Interviewer: A loop tryptophan, with lysine and asparagine on either side, marks this site on a YdhG-like domain-containing protein from Microbacteriaceae.

The target sequence is: MVDRYGSVQQFLAAQPAARLPVIEALRSLVHEANPTAQEHIKWNSPSYVIDGVDQATISAQGKDGVRLVLHRGATTAENTDAASAFTGDPQGLLTWHSDIRASLLVTDLADLTAKRAAAVEVVRAWLGQGD

The starting minibinder, 63 residues long, is: METLNEYFFEMANVASPEEILELLKEAREQGFSDEDIKKKSKKFQGVGDTAEKIKKVVKEFLQ

The predicted pose of the binder on its target:
Amino acid sequence: MVDRYGSVQQFLAAQPAARLPVIEALRSLVHEANPTAQEHIKWNSPSYVIDGVDQATISAQGKDGVRLVLHRGATTAENTDAASAFTGDPQGLLTWHSDIRASLLVTDLADLTAKRAAAVEVVRAWLGQGD
Amino acid sequence: METLNEYFFEMANVASPEEILELLKEAREQGFSDEDIKKKSKKFQGVGDTAEKIKKVVKEFLQ
């Protein structure tokens, strides 16, 4: 039986204590990047809705760290063989999974602190008014 | 969940192969065919170590 979280607080309560600072820092980063984002549970994880569509989701189950997955919603067609048109990541912080889906890996809090300013700008560009 | 892509999004966020298996059973119950699940598994780019975990469980599920 898959344990389903009914809230972000239930999700947080189930996470290893060592990961909570990174998860909380990523939650704060998304809010700073786009204060209108609505946080809820989607795909059993904290997910962020802008203009009615989930476009960022925290993935906390990776062995190497916590990821913020940037996407255009699960119903948008994606091409895993095409490069993205997104130009908002000049430092190359993202790992790409399709033309419209990428992830920002954070291995620990020090890693995020070191790149936070650049990461905020990437996420701001992703969650902004156009794509 | 309304699309097969949504099931695969969630599979990337569960901790265990047993949870992936339960999501595959739910997708089948919702009417997604085993051929569609197989095709999606081959194309879906998971994140981090979940990509191979999902492919392994799907292969076993479809045997």
């Amino acid at each position: 039986m898959v344990d389903r979280y009914g809230s972000v607080q239930q999700f947080l309560a189930a996470q290893p204590a060592a990961r909570l600072p990174v998860i909380e820092a990523l939650r704060s980063l998304v809010h700073e990047a786009n204060p209108t984002a609505q946080e809820h549970i989607k795909w059993n994880s904290p997910s962020y809705v802008i203009d009615g569509v989930d476009q960022a989701t925290i993935s906390a189950q990776g062995k190497d760290g916590v990821r913020l997955v940037l996407h255009r919603g699960a119903t948008t067609a994606e091409n895993t063989d095409a490069a993205s048109a997104f130009t908002g990541d000049p430092q190359g912080l993202l790992t790409w999974h399709s033309d419209i889906r990428a992830s920002l890996l954070v291995t620990d809090l020090a890693d995020l602190t070191a790149k936070r300013a650049a990461a905020v700008e990437v996420v701001r560009a992703w969650l902004g008014q156009g794509d | 969940m309304e699309t097969l892509n949504e099931y695969f999004f969630e599979m990337a966020n569960v901790a265990s192969p047993e949870e992936i298996l339960e999501l595959l059973k739910e997708a089948r119950e919702q009417g997604f065919s085993d051929e569609d699940i197989k095709k999606k598994s081959k194309k879906f780019q998971g994140v981090g170590d979940t990509a191979e975990k999902i492919k392994k469980v799907v292969k076993e599920f479809l045997q």

How are its variants compared?

Designer: Each is set against the incumbent, the best design so far. All structures, and the binding outcomes drawn from them, are computed rather than measured.

Interviewer: What does leucine in place of the binder's Phe9, in helix 1, do?

Designer: Predicted binding is essentially unchanged, so phenylalanine stays. Its ring lies against the target's Trp43, His71, Ala74 and Arg101. Leucine keeps only Trp43 and Ala74, which suggests that a smaller hydrophobic group covers the part that matters.

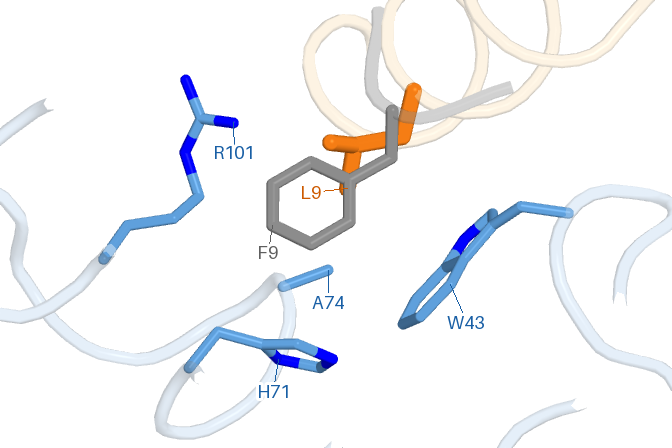
Leucine (orange) in place of Phe9 (gray), with target Trp43, His71, Ala74 and Arg101 (blue). These views use one predicted model apiece and draw its polar contacts as dashes; some don't hold up in repeat predictions, and the text doesn't count them.

Interviewer: And arginine in place of Glu19, in helix 2?

Designer: Predicted affinity falls. Glutamate rests against target Val2, whereas arginine brings a positive charge near target Arg4. Repulsion is a likely cause, though binder Glu6 also loses its salt bridge.

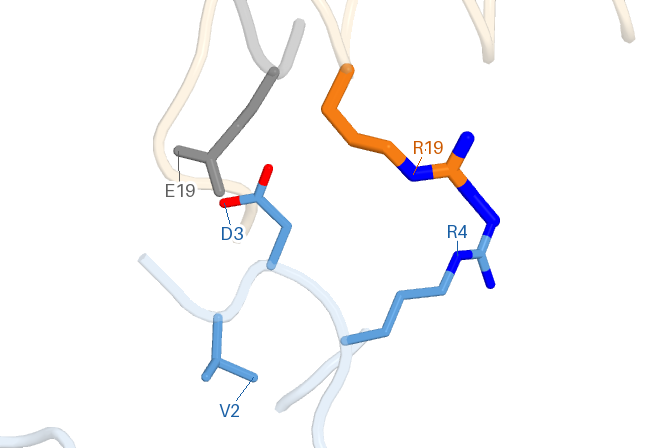
Arginine in place of Glu19, with target Val2, Asp3 and Arg4.

Interviewer: What about lysine in place of Phe9?

Designer: That is predicted to be very harmful. No reliable bound arrangement emerges, plausibly because a charged group is costly to bury where the ring meets target Trp43 and Ala74.

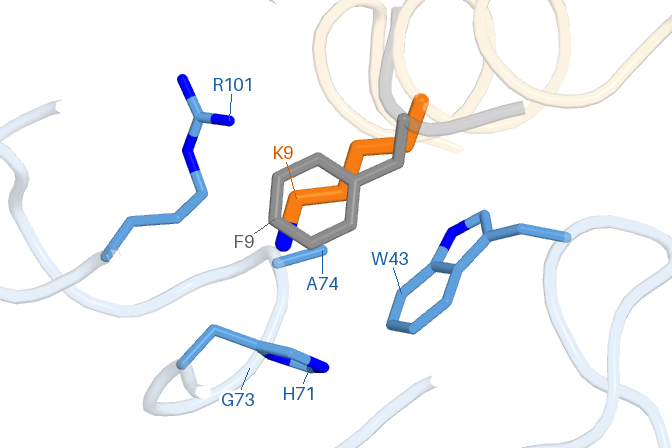
Lysine in place of Phe9, with target Trp43, His71, Ala74 and Arg101.

Interviewer: Arginine in place of Glu6, in helix 1?

Designer: This is a poorer predicted binder. Glutamate forms a salt bridge with target Lys42 and leans on Ala74. Arginine cannot pair with that lysine and only grazes Trp43 and Ala74. Binder Asn5 also loses its hydrogen bond to the target backbone.

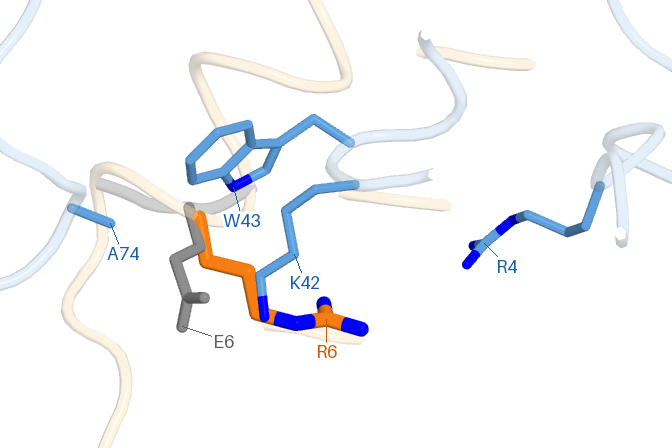
Arginine in place of Glu6, with target Lys42, Trp43 and Ala74.

Interviewer: And aspartate in place of Glu6?

Designer: Predicted binding is improved, and this variant becomes the incumbent. The shorter acid trades the Lys42 salt bridge for a hydrogen bond to target Trp43, and binder Asn13 gains one to that tryptophan's backbone. The helix may sit better against the loop this way.

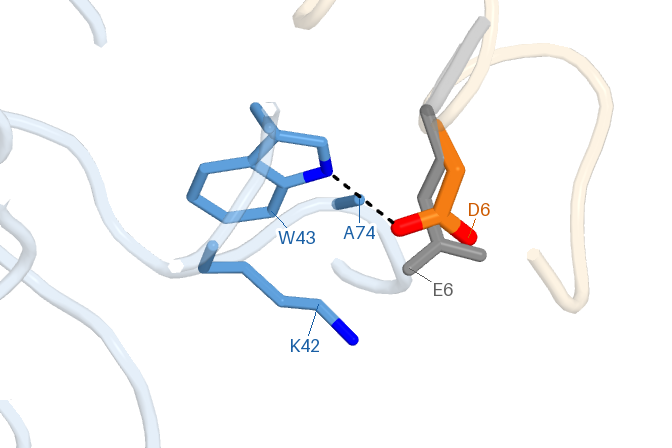
Aspartate in place of Glu6, with target Lys42, Trp43 and Ala74.

Interviewer: Further along that helix, how does tyrosine in place of Asn13 fare?

Designer: Predicted binding is reduced. Asparagine hydrogen-bonds to the target's Ser45, Ser59 and Trp43 backbone. Tyrosine touches a wider patch, reaching Thr57, Ile58 and Val69, but makes none of those bonds. Extra surface apparently cannot replace well-matched polar partners.

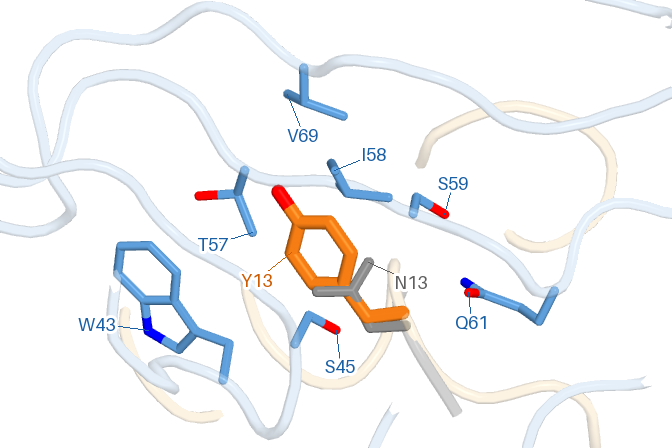
Tyrosine in place of Asn13, with target Trp43, Ser45, Ser59 and Val69.

Interviewer: Alanine in place of Glu10, also in helix 1?

Designer: The substitution is predicted to be harmful. Alanine still touches target Trp43 but gives up the contact with Asn44 and the salt bridge with Arg4. A new bridge between binder Asp49 and target Lys63 seems not to compensate.

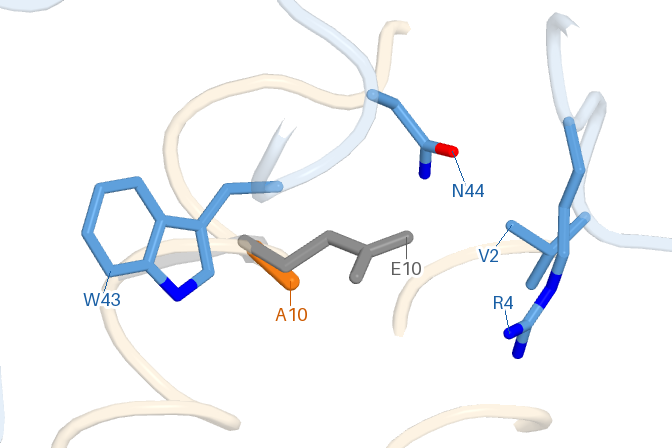
Alanine in place of Glu10, with target Arg4, Trp43 and Asn44.

Interviewer: What comes of isoleucine in place of Glu22, in helix 2?

Designer: Predicted affinity holds about level, and the incumbent stays. A hydrogen bond to the backbone of target Met1 gives way to nonpolar contact with Met1 and Val2, perhaps an even exchange.

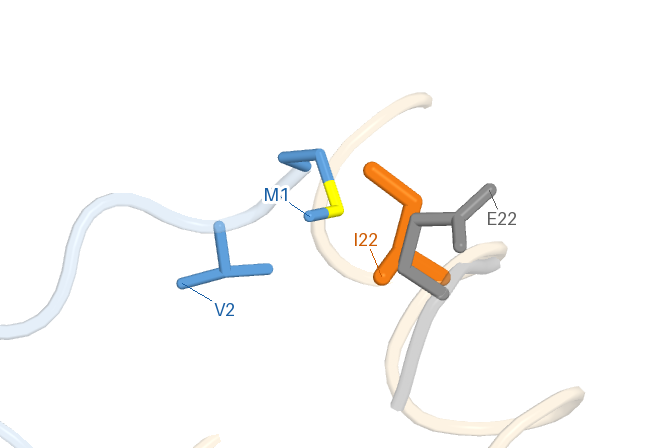
Isoleucine in place of Glu22, with target Met1 and Val2.

Interviewer: And lysine in place of Phe9, now alongside Asp6?

Designer: Predicted binding is again sharply reduced, with no dependable placement of the binder. The patch that phenylalanine covers around target Trp43 appears to reject lysine with either acid at binder position 6.

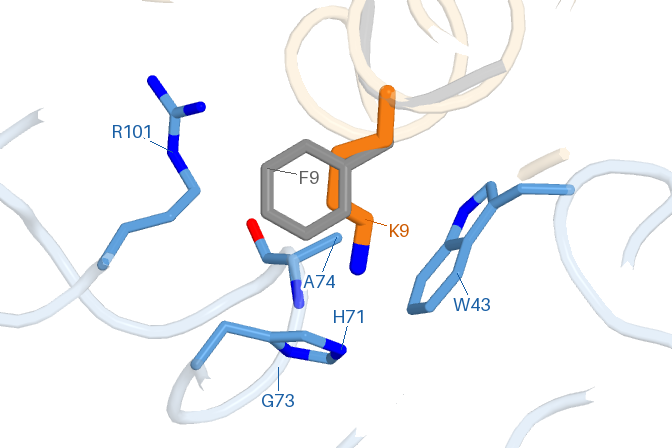
Lysine in place of Phe9, laid onto the earlier design's pose, with target Trp43, His71 and Ala74.

Interviewer: Methionine in place of Glu22?

Designer: It is predicted to be harmless, with no gain, so glutamate remains. Like isoleucine, methionine loses the hydrogen bond and lies against target Met1 and Val2. This position seems permissive.

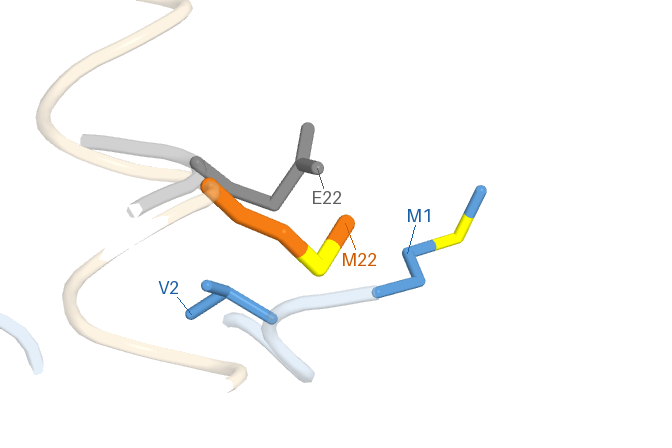
Methionine in place of Glu22, with target Met1 and Val2.

Interviewer: How about lysine in place of Asp6?

Designer: Predicted affinity falls steeply, and the complex is too uncertain to read. The acid that bonds to target Trp43 is gone and, as with arginine here, a positive charge near target Lys42 is probably unwelcome.

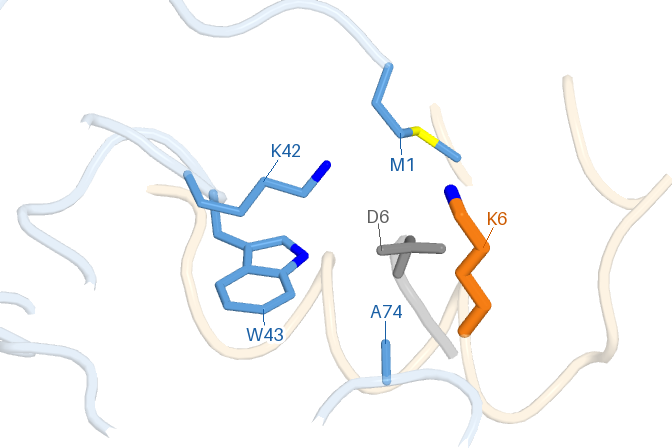
Lysine in place of Asp6, with target Lys42, Trp43 and Ala74.

Interviewer: Tryptophan in place of Glu26, in helix 2?

Designer: That makes a far poorer predicted binder, without a trustworthy docked position. Glu26, like Glu10, forms a salt bridge with target Arg4. The missing charge, the added bulk or both could be responsible.

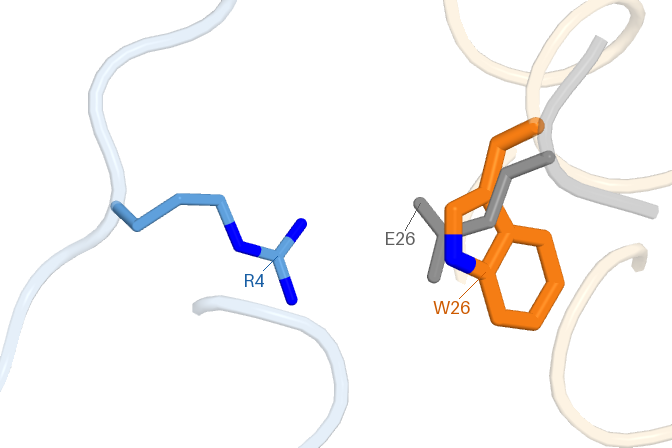
Tryptophan in place of Glu26, with target Arg4.

Interviewer: What about serine in place of Gly48, in the loop before helix 4?

Designer: Predicted affinity rises, so Ser48 joins Asp6 in the incumbent. Glycine just brushes target Arg67, and serine adds only faint contact with Gly62 and Asp64. These contacts do not explain the gain.

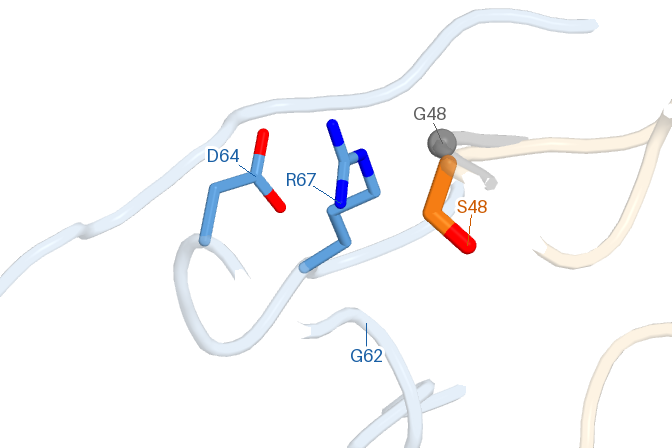
Serine in place of Gly48, with target Gly62, Asp64 and Arg67.

Interviewer: Suppose a variant combines leucine in place of Phe9, proline in place of Ala15, glycine in place of Glu19 and proline in place of Gln45?

Designer: Together they are predicted to be helpful, and all four carry forward. Leucine again keeps target Trp43 and Ala74. In the loop after helix 1, Pro15 settles against target Asp3 and Gln61, where alanine hardly reaches Gln61. Gly19 lets go of target Val2. Pro45, in a later loop, keeps glutamine's contacts with target Thr80 and His97 but loses a backbone hydrogen bond to Arg101, while binder Val47 gains one to target Arg67. The prolines may stiffen their loops, but no single substitution can take the credit.

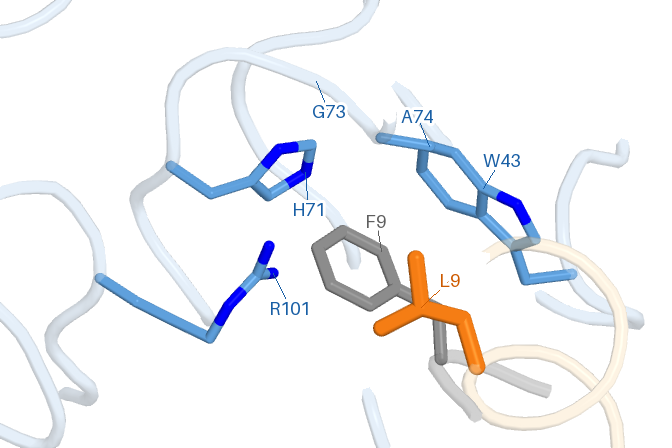
Leucine in place of Phe9, with target Trp43, His71, Gly73, Ala74 and Arg101.

Interviewer: And phenylalanine in place of Asp6, lysine in place of Asn13, glutamine in place of Val14 and glutamine in place of the binder's Lys43, all at once?

Designer: Predicted binding is greatly reduced, and no convincing complex forms. Val14, in a loop, and Lys43, in helix 3, scarcely meet the target, whereas Asp6 and Asn13 hydrogen-bond to its Trp43. Losing those two is the likelier cause, though the effects cannot be separated.

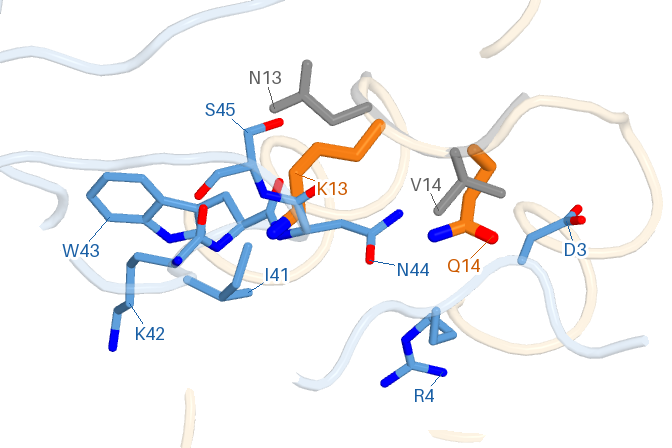
Lysine in place of Asn13 and glutamine in place of Val14, laid onto the earlier design's pose, with target Trp43, Asn44 and Ser45.

Interviewer: Leucine in place of Pro15?

Designer: Predicted affinity drops a long way, leaving the binder's position unresolved. Proline fits against target Asp3 and Gln61. Since alanine also allows a modelled complex, leucine's size may matter as well as the lost rigidity.

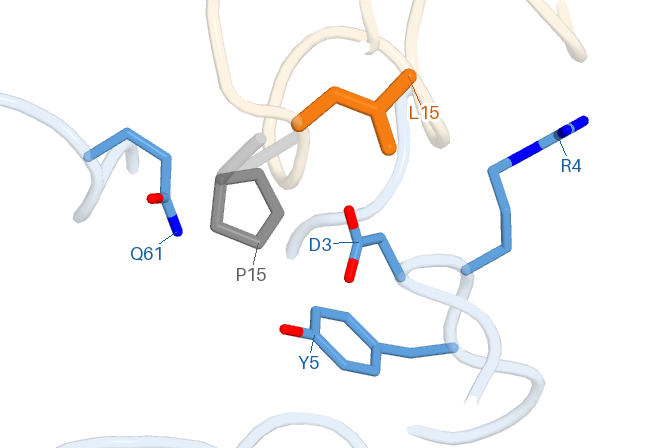
Leucine in place of Pro15, laid onto the earlier design's pose, with target Asp3 and Gln61.

Interviewer: Which design comes out best overall?

Designer: The incumbent with Asp6, Leu9, Pro15, Gly19, Pro45 and Ser48. It is a far better predicted binder than the start, with a confidently modelled interface.

Its sequence is: METLNDYFLEMANVPSPEGILELLKEAREQGFSDEDIKKKSKKFPGVSDTAEKIKKVVKEFLQ

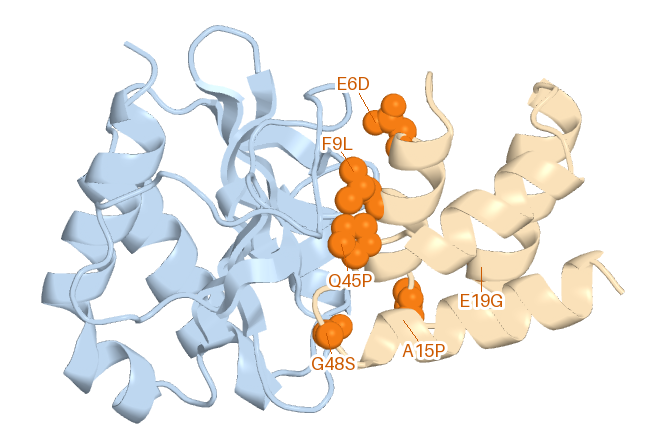
The whole final complex, with the target pale blue, the binder pale orange and side chains that differ from the start as orange spheres.

Interviewer: So what does this target want from a binder?

Designer: The predictions favor a helix fitted against target Trp43, with a short acid at binder position 6, leucine or phenylalanine at 9, and asparagine at 13 to bond with target Ser45, Ser59 and the Trp43 backbone. They also favor glutamates at 10 and 26 to pair with target Arg4, and a compact residue such as proline at 15. The binder loop carrying Pro45, Val47 and Ser48 covers a second patch around target Arg67 and His97, while position 22 accepts acidic or hydrophobic side chains.

They argue against positive charge at 6, 9 or 19, against bulky replacements at 13, 15 or 26, and against giving up either salt bridge to target Arg4.